Side-chain substitutions in a minibinder against cyclic pyranopterin monophosphate synthase

The target was a bacterial cyclic pyranopterin monophosphate synthase.

Target sequence: MDKLTHFNAQGEAHMVDVAAKSVTHRTAIAAGEIDVSPDTLERIKSGQIKKGDVLSVARLAAIMATKRTSDLIPLCHPLPLTHVNVEFELTDNGVYCECRCECDGKTGVEMEALTGVQIALLTIFDMCKAMDKGMVIKRVRLLEKAGGKSGHFKAQ

Starting binder, 63 residues: REELLAKVSKLIDEVAKNEEEKELLRKRASRIVDFYFKDHPDTNISIDELIKALRYIFERELQ

Predicted structure:
Amino acid sequence: MDKLTHFNAQGEAHMVDVAAKSVTHRTAIAAGEIDVSPDTLERIKSGQIKKGDVLSVARLAAIMATKRTSDLIPLCHPLPLTHVNVEFELTDNGVYCECRCECDGKTGVEMEALTGVQIALLTIFDMCKAMDKGMVIKRVRLLEKAGGKSGHFKAQ
Amino acid sequence: REELLAKVSKLIDEVAKNEEEKELLRKRASRIVDFYFKDHPDTNISIDELIKALRYIFERELQ
């Protein structure tokens, strides 16, 4: 086979092989929680401690972590994330976190969303550990993913 | 970008007491700012919230 045959379609040969995954818009949402003491929760809620805004630092850390997921999880490949949204809710027992990631690509972004949640909660742990020895990170899980040809997943 | 860098410079001047502390904070800030803008996805962190986060980070670094 000569080179003109390989380039028969100005890249159309790549189209002939597309039994593989297509590029689609992919989304994933992960969630998790950290239980903290009542005193720790009050300090987070007030936002007036000299250590600054705990949740702002956690959001920044989570966003940075989503971009570094392939550095931490060996089977993950670098993905060009198009959107990262990190939200927090204060609960009776602590902080609830959701991370939404979006990408246009051939693989899903669920690991990026999960990593974002984990690092957000670890950051809260780190910032509060001097005053709270009993914090528990729990229920880190995938809530939803969408965008592959095989369908949509939404957790109960 | 220039707005963020100006605010970061002002923050460093507010928190640091001497040139050694300023240099330490400039190094920490440069890494975070460069990383945040590389592969720049849309995010729900504003410049003001980023500055709040950096203030906490800077104050902890100097303690």

All structures and all statements about binding here come from computation, not from experimental measurement.

In the first step, N44L ranked worse than the starting binder, which remained the reference. The binder's loop residue N44 had hydrogen-bonded to target N85, E87 and the backbone of V86. Leucine lay against target I63, K67, H83 and V84 instead, and binder P41 lost part of its packing. The new nonpolar contacts apparently did not compensate for the lost hydrogen bonds.

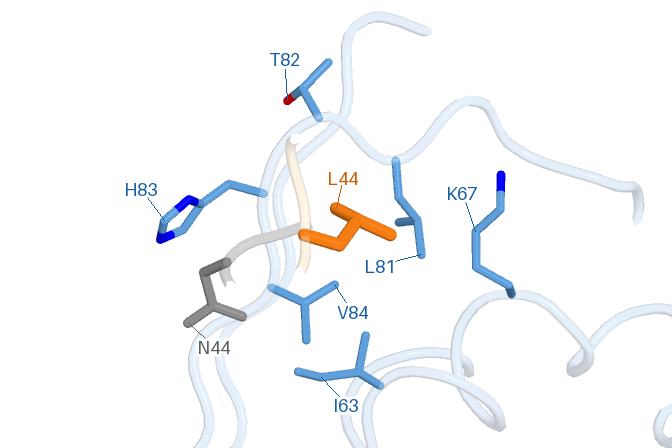
N44L near target I63, K67, H83 and V84, with the old binder overlaid on the new pose, the old side chain gray, the new one orange and target residues blue. These views use one predicted model apiece and draw its polar contacts as dashes; only those that persist from model to model count as bonds in the text.

N44L+I57L was also predicted to bind more weakly than the reference. Binder L57 kept the contact with target V57 and reached M127, but L44 again lacked the asparagine's hydrogen bonds and only grazed target I63 and K67. The change at position 44, unfavorable by itself, was the likelier cause.

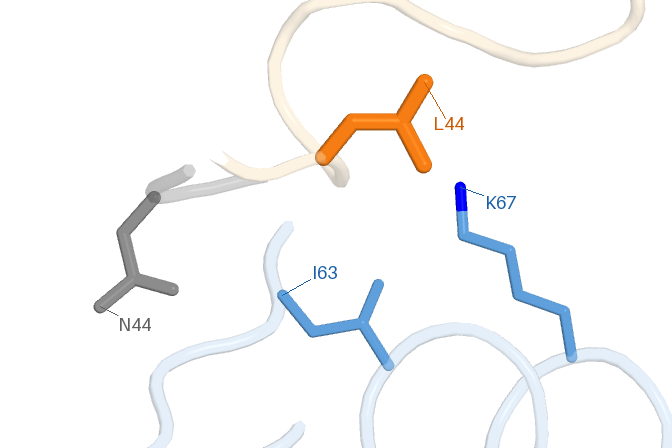
N44L beside target I63 and K67, with the old binder overlaid on the new pose.

D42Y+K52Y ranked worse. Binder Y42 preserved the backbone hydrogen bonds to target T82 and V84 and the packing against H83. In the binder's third helix, Y52 exchanged the lysine's salt bridge with target D53 for contact with K51. That lost charge pair was a plausible, though not isolated, explanation.

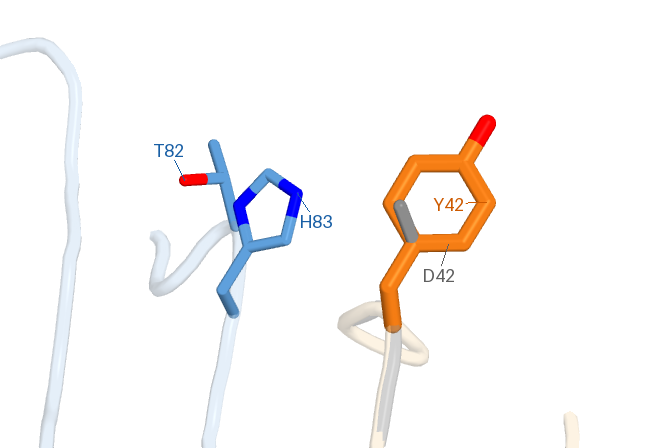
D42Y next to target T82 and H83.

With E49V+Y56L, predicted binding was far weaker, and the binder could not be placed reliably. Binder E49 had formed a salt bridge with target R59 and a hydrogen bond with S56, while binder Y56 had rested on target G52, V57 and M127. Valine cannot make those polar bonds and leucine offers less surface than tyrosine, so either loss may have mattered.

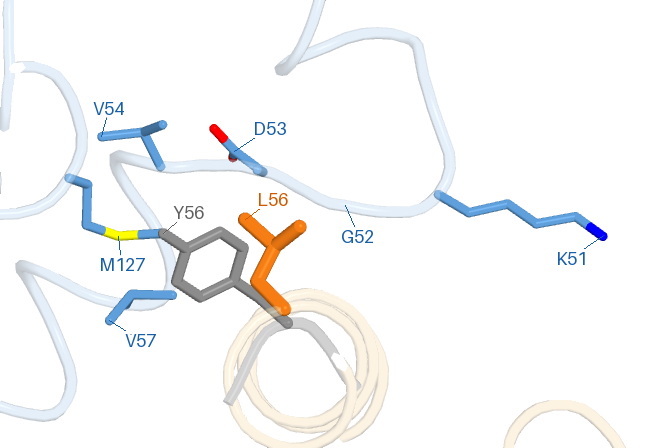
Y56L among target G52, D53, V57 and M127.

D39N+E59Q ranked below the reference. Binder D39 had only brushed target K67, whereas N39 packed and hydrogen-bonded against it. Meanwhile, binder P41 lost contact with target K67 and L81, and binder F35 traded target R68 for I63. Binder position 59 made no consistent contact in either form, and these mixed changes gave no clear cause.

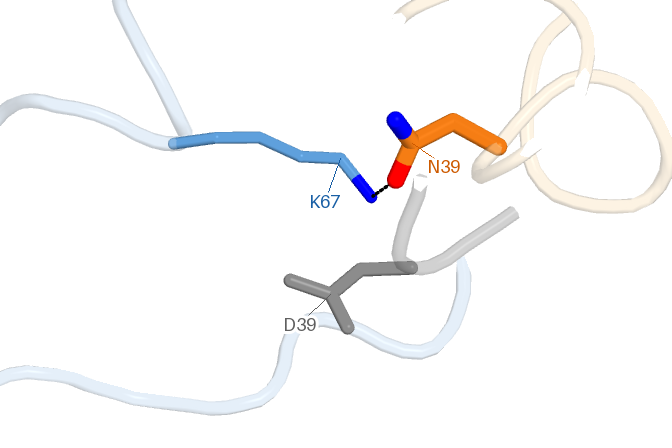
D39N beside target K67, with the old binder overlaid on the new pose.

The next step, E59N+R60L, was predicted to bind more weakly. Binder R60 had formed a salt bridge with target D126, although it also sat near the like-charged K129. Neither new side chain engaged the target steadily. Losing the bridge, or exposing a hydrophobic leucine near charged residues, may have contributed.

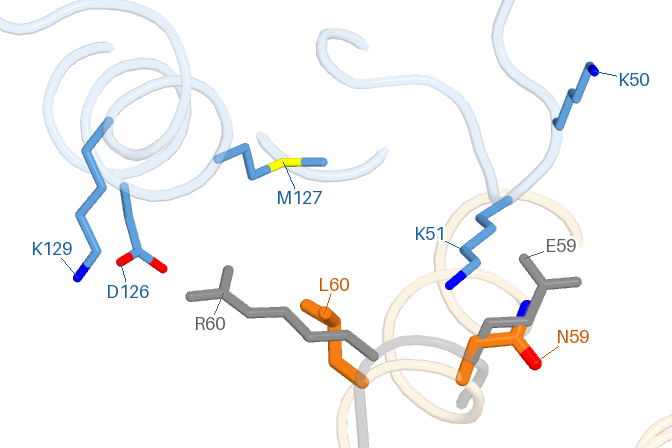
R60L and E59N, with target D126, M127 and K129.

K38R left the ranking essentially unchanged and was not adopted. This binder loop residue hydrogen-bonded to target K67 through its backbone, which arginine did as readily as lysine.

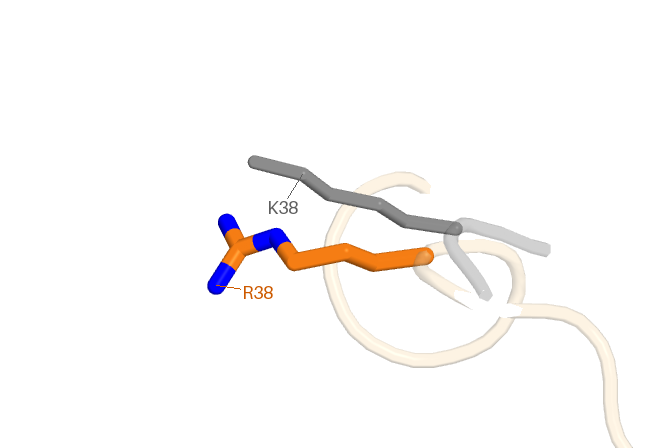
K38R, with no target residue near enough to be drawn.

V33S+P41A was predicted to bind more tightly and became the reference. Binder position 33 had no persistent target contact before or after. A41 retained the proline's packing on target L81, T82 and H83 but not on K67 or V84. Nearby, binder K38 gained packing and a hydrogen bond with target K67, and binder D39 reached P80, while the bond from binder N44 to target N85 disappeared. Removing the rigid proline ring may have let the loop settle better, although neither substitution was tested alone.

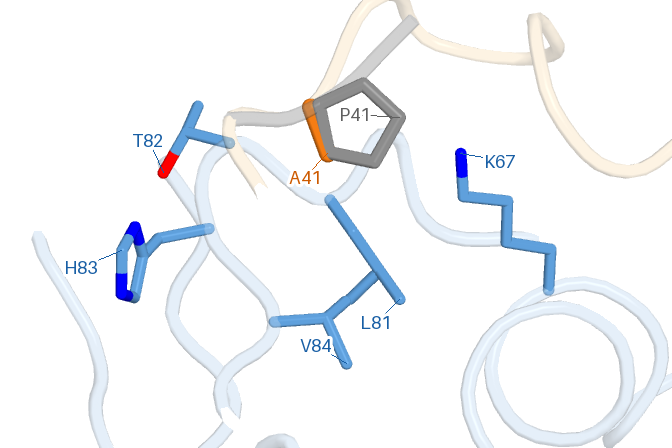
P41A with target K67, L81, T82, H83 and V84.

I32V+A53R ranked far worse and yielded no trustworthy model of the complex. Binder A53 had fitted against target S56, V57 and L60, a close, largely nonpolar site that probably could not accommodate a long, charged arginine. Shortening binder I32 may also have weakened its packing on target L60 and M64.

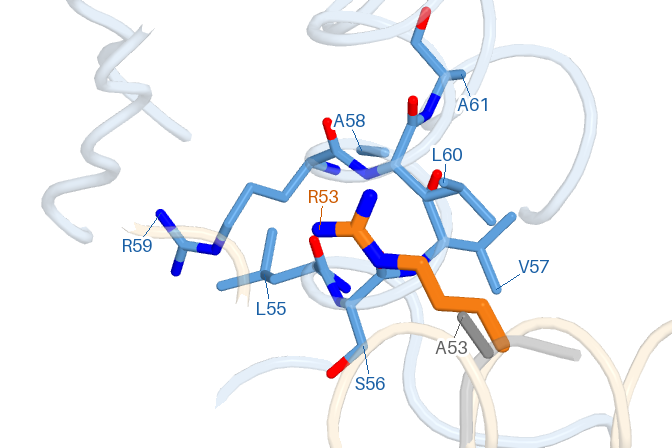
A53R near target S56, V57 and L60, with the variant overlaid on the earlier design's pose.

D42S+R60Q ranked level with the reference and was not kept. Binder S42 maintained the backbone pairing with target T82 and V84 and added side-chain hydrogen bonds to H83 and the T82 backbone. Binder Q60 gave up the salt bridge with target D126. Either the effects canceled or the bridge contributed little.

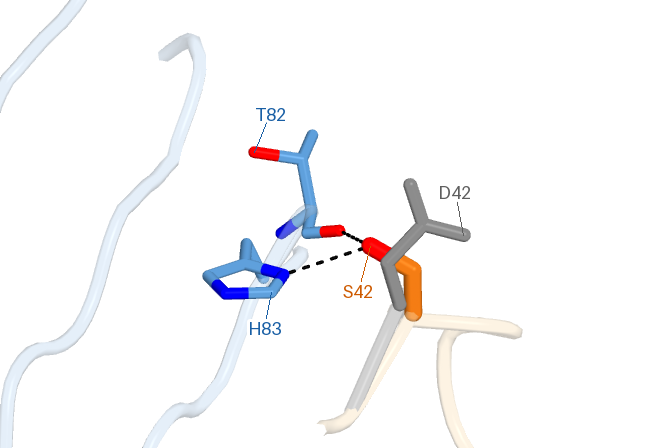
D42S next to target T82 and H83.

Predicted binding was far weaker for D39E+E49A. Binder E39 still touched target P80 and added packing and a backbone hydrogen bond with K67. Binder A49, however, lost the salt bridge with target R59 and the hydrogen bond with S56, leaving only marginal contact with the latter. Suspicion therefore fell on position 49.

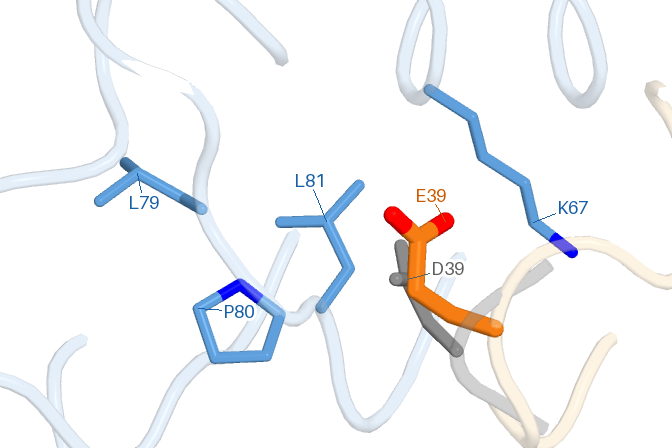
D39E with target K67, P80 and L81.

E49N alone also ranked far worse. The shorter, neutral asparagine scarcely reached target S56 and no longer engaged R59. This step isolated binder position 49 and suggested that polarity was not enough: the site seemed to need the charge and reach of glutamate.

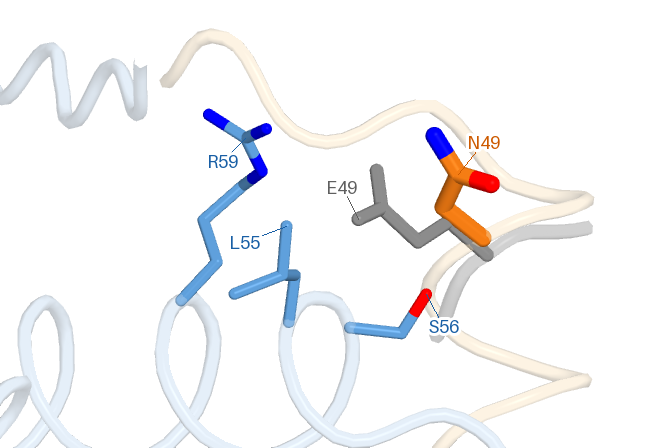
E49N facing target S56 and R59.

I32T+D39S was predicted to bind more weakly. In the binder's second helix, I32 had packed on target L60 and M64, but the smaller, polar threonine retained only slight contact with M64. Binder S39 exchanged packing on target P80 for a backbone hydrogen bond to K67. Poorer coverage of the hydrophobic patch was a reasonable, unconfirmed explanation.

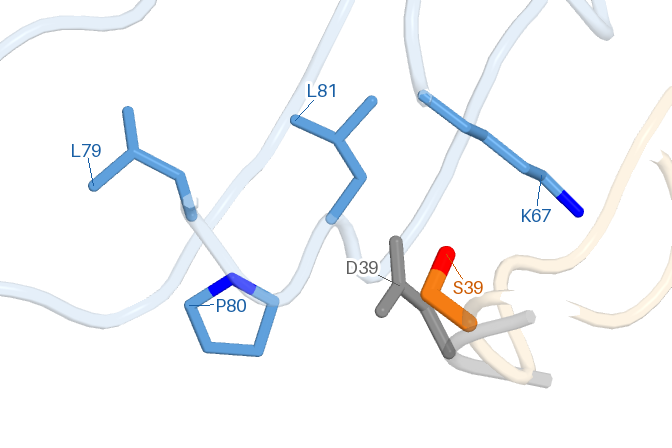
D39S near target K67, P80 and L81.

D39G+H40G made little difference to the ranking, and the reference was retained. Binder G39 lost the contact with target P80 and just skimmed L81, while position 40 had no regular target contact either way. Neither side chain appeared essential in this version of the loop.

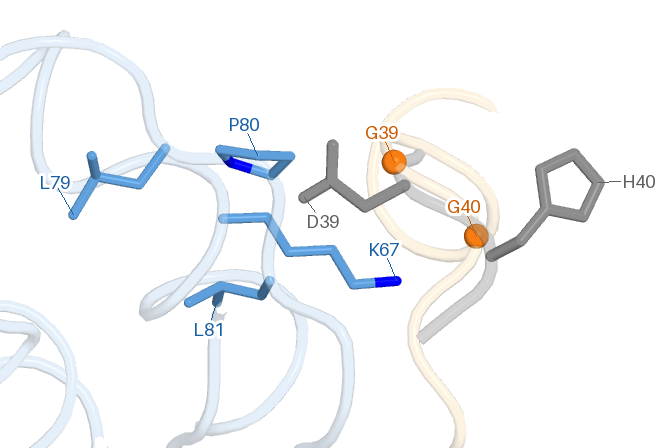
D39G and H40G with target K67, P80 and L81.

N44V+Y56W ranked far below the reference. Binder V44 paired its backbone with target V84 and still packed on N85, but lost the hydrogen bonds to V86 and E87. Binder W56 kept target V57 and M127 but not G52, and binder I45 lost contact with target L60. The result echoed the earlier nonpolar replacements of N44, though the bulkier tryptophan may have added to the cost.

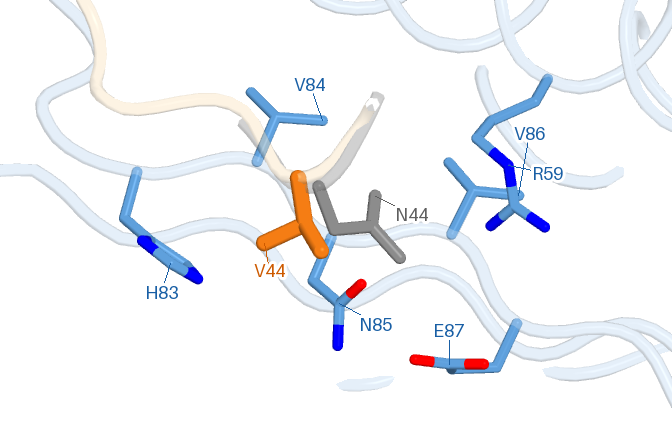
N44V alongside target V84, N85, V86 and E87.

I45M was predicted to bind more tightly and was carried forward. Binder I45 had packed on target R59, L60 and I63, and methionine kept these contacts while extending to S56. Its longer, unbranched side chain probably followed the target helix more closely, even though binder A41 lost contact with target H83 and binder I57 with target V57.

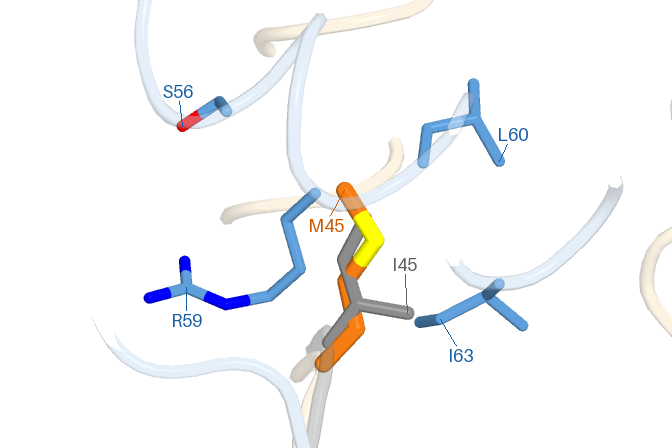
I45M against target S56, R59, L60 and I63.

D42Y, now tested alone, ranked about the same and was not adopted. The binder backbone still paired with target T82 and V84, and the tyrosine packed on H83. A few contacts returned elsewhere, including the bond from binder N44 to target N85, without evident benefit. This tolerance pointed to K52Y as the costly part of D42Y+K52Y, although the reference had since changed.

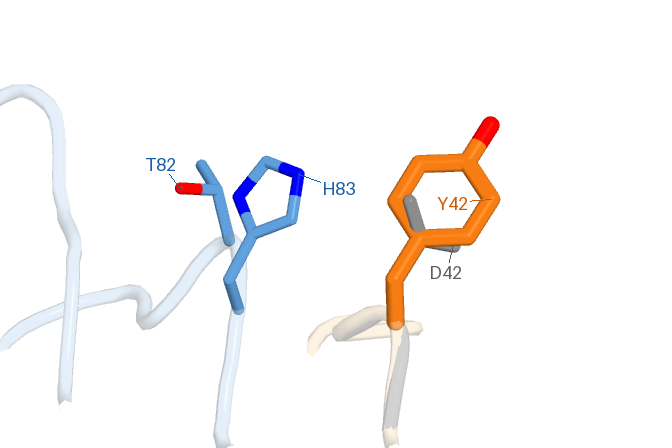
D42Y beside target T82 and H83.

F35I+D42K ranked better and became the reference. Binder I35 packed on target M64 and R68 as the phenylalanine had, and K42 preserved the backbone pairing with target T82 and V84. The clearest gains were at binder D39, which formed a salt bridge with target K67 and a hydrogen bond to the L81 backbone. Binder K38 lost some contact with target K67, and binder Y56 left target G52. A repositioned loop may explain the gain, but it could not be assigned to either substitution.

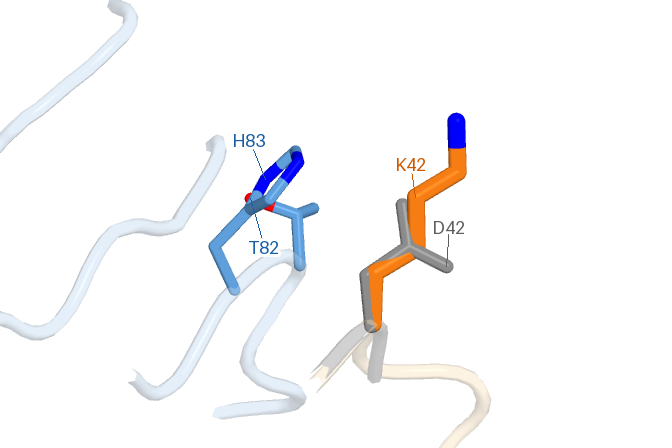
D42K next to target T82 and H83.

Y56A+I57D was predicted to bind far more weakly. Binder Y56 had covered target D53, V57 and M127, whereas alanine made only faint contact with V57. Binder D57 lost the isoleucine's light contact with target L60, and binder D39 lost its bonds to target K67 and L81. Removing the aromatic ring and placing a charge near a hydrophobic surface were both plausible causes.

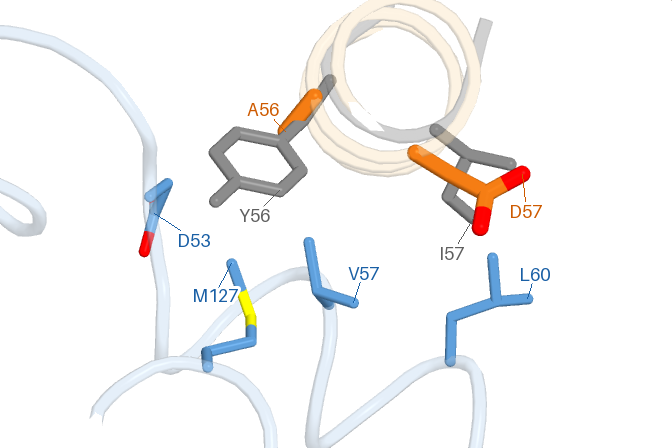
Y56A and I57D with target D53, V57, L60 and M127.

The best design overall carried V33S+F35I+P41A+D42K+I45M. It ranked far better than the starting binder, and its interface was predicted with confidence.

Final binder: REELLAKVSKLIDEVAKNEEEKELLRKRASRISDIYFKDHAKTNMSIDELIKALRYIFERELQ

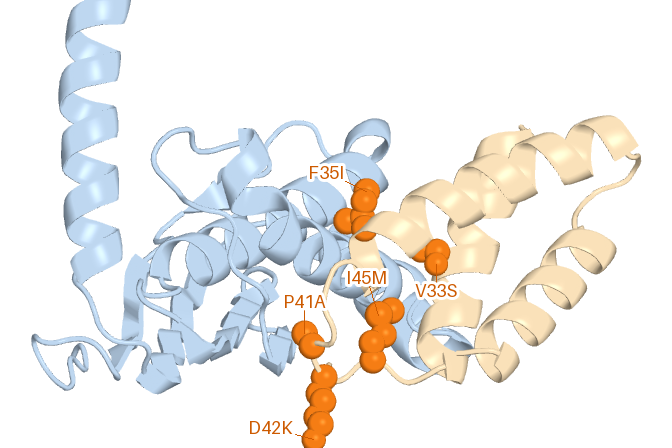
The final complex, with the target pale blue, the binder pale orange and the side chains that differ from the start as orange spheres.

The predictions favored nonpolar coverage of the target's helical surface at V57, L60, I63 and M64, supplied by binder I32, I35, Y36, M45, L50 and A53. Methionine outperformed isoleucine at position 45. Variants combining other substitutions with a smaller residue at 32, arginine at 53 or any tested replacement of Y56 ranked worse. That argued for keeping isoleucine at 32, a small side chain at 53 and tyrosine over target V57 and M127.

Along target L81 to E87, the predictions favored backbone pairing by binder residues 41, 42 and 44. Position 42 tolerated varied side chains, whereas position 44 did best with asparagine, which bonded to target V86 and E87. Binder D39 paired with target K67 in the final model, though glycine had been tolerated earlier.

Glutamate at binder position 49, which faced target S56 and R59 in earlier models, was strongly favored: every variant lacking it ranked far worse, even though it was not among the final model's main contacts. Lysine at 52 appeared useful on weaker evidence, and the R60 salt bridge seemed less important. The changes to avoid, according to the predictions, were neutralizing E49, making N44 nonpolar, and introducing charge or removing bulk where the binder met the hydrophobic surface.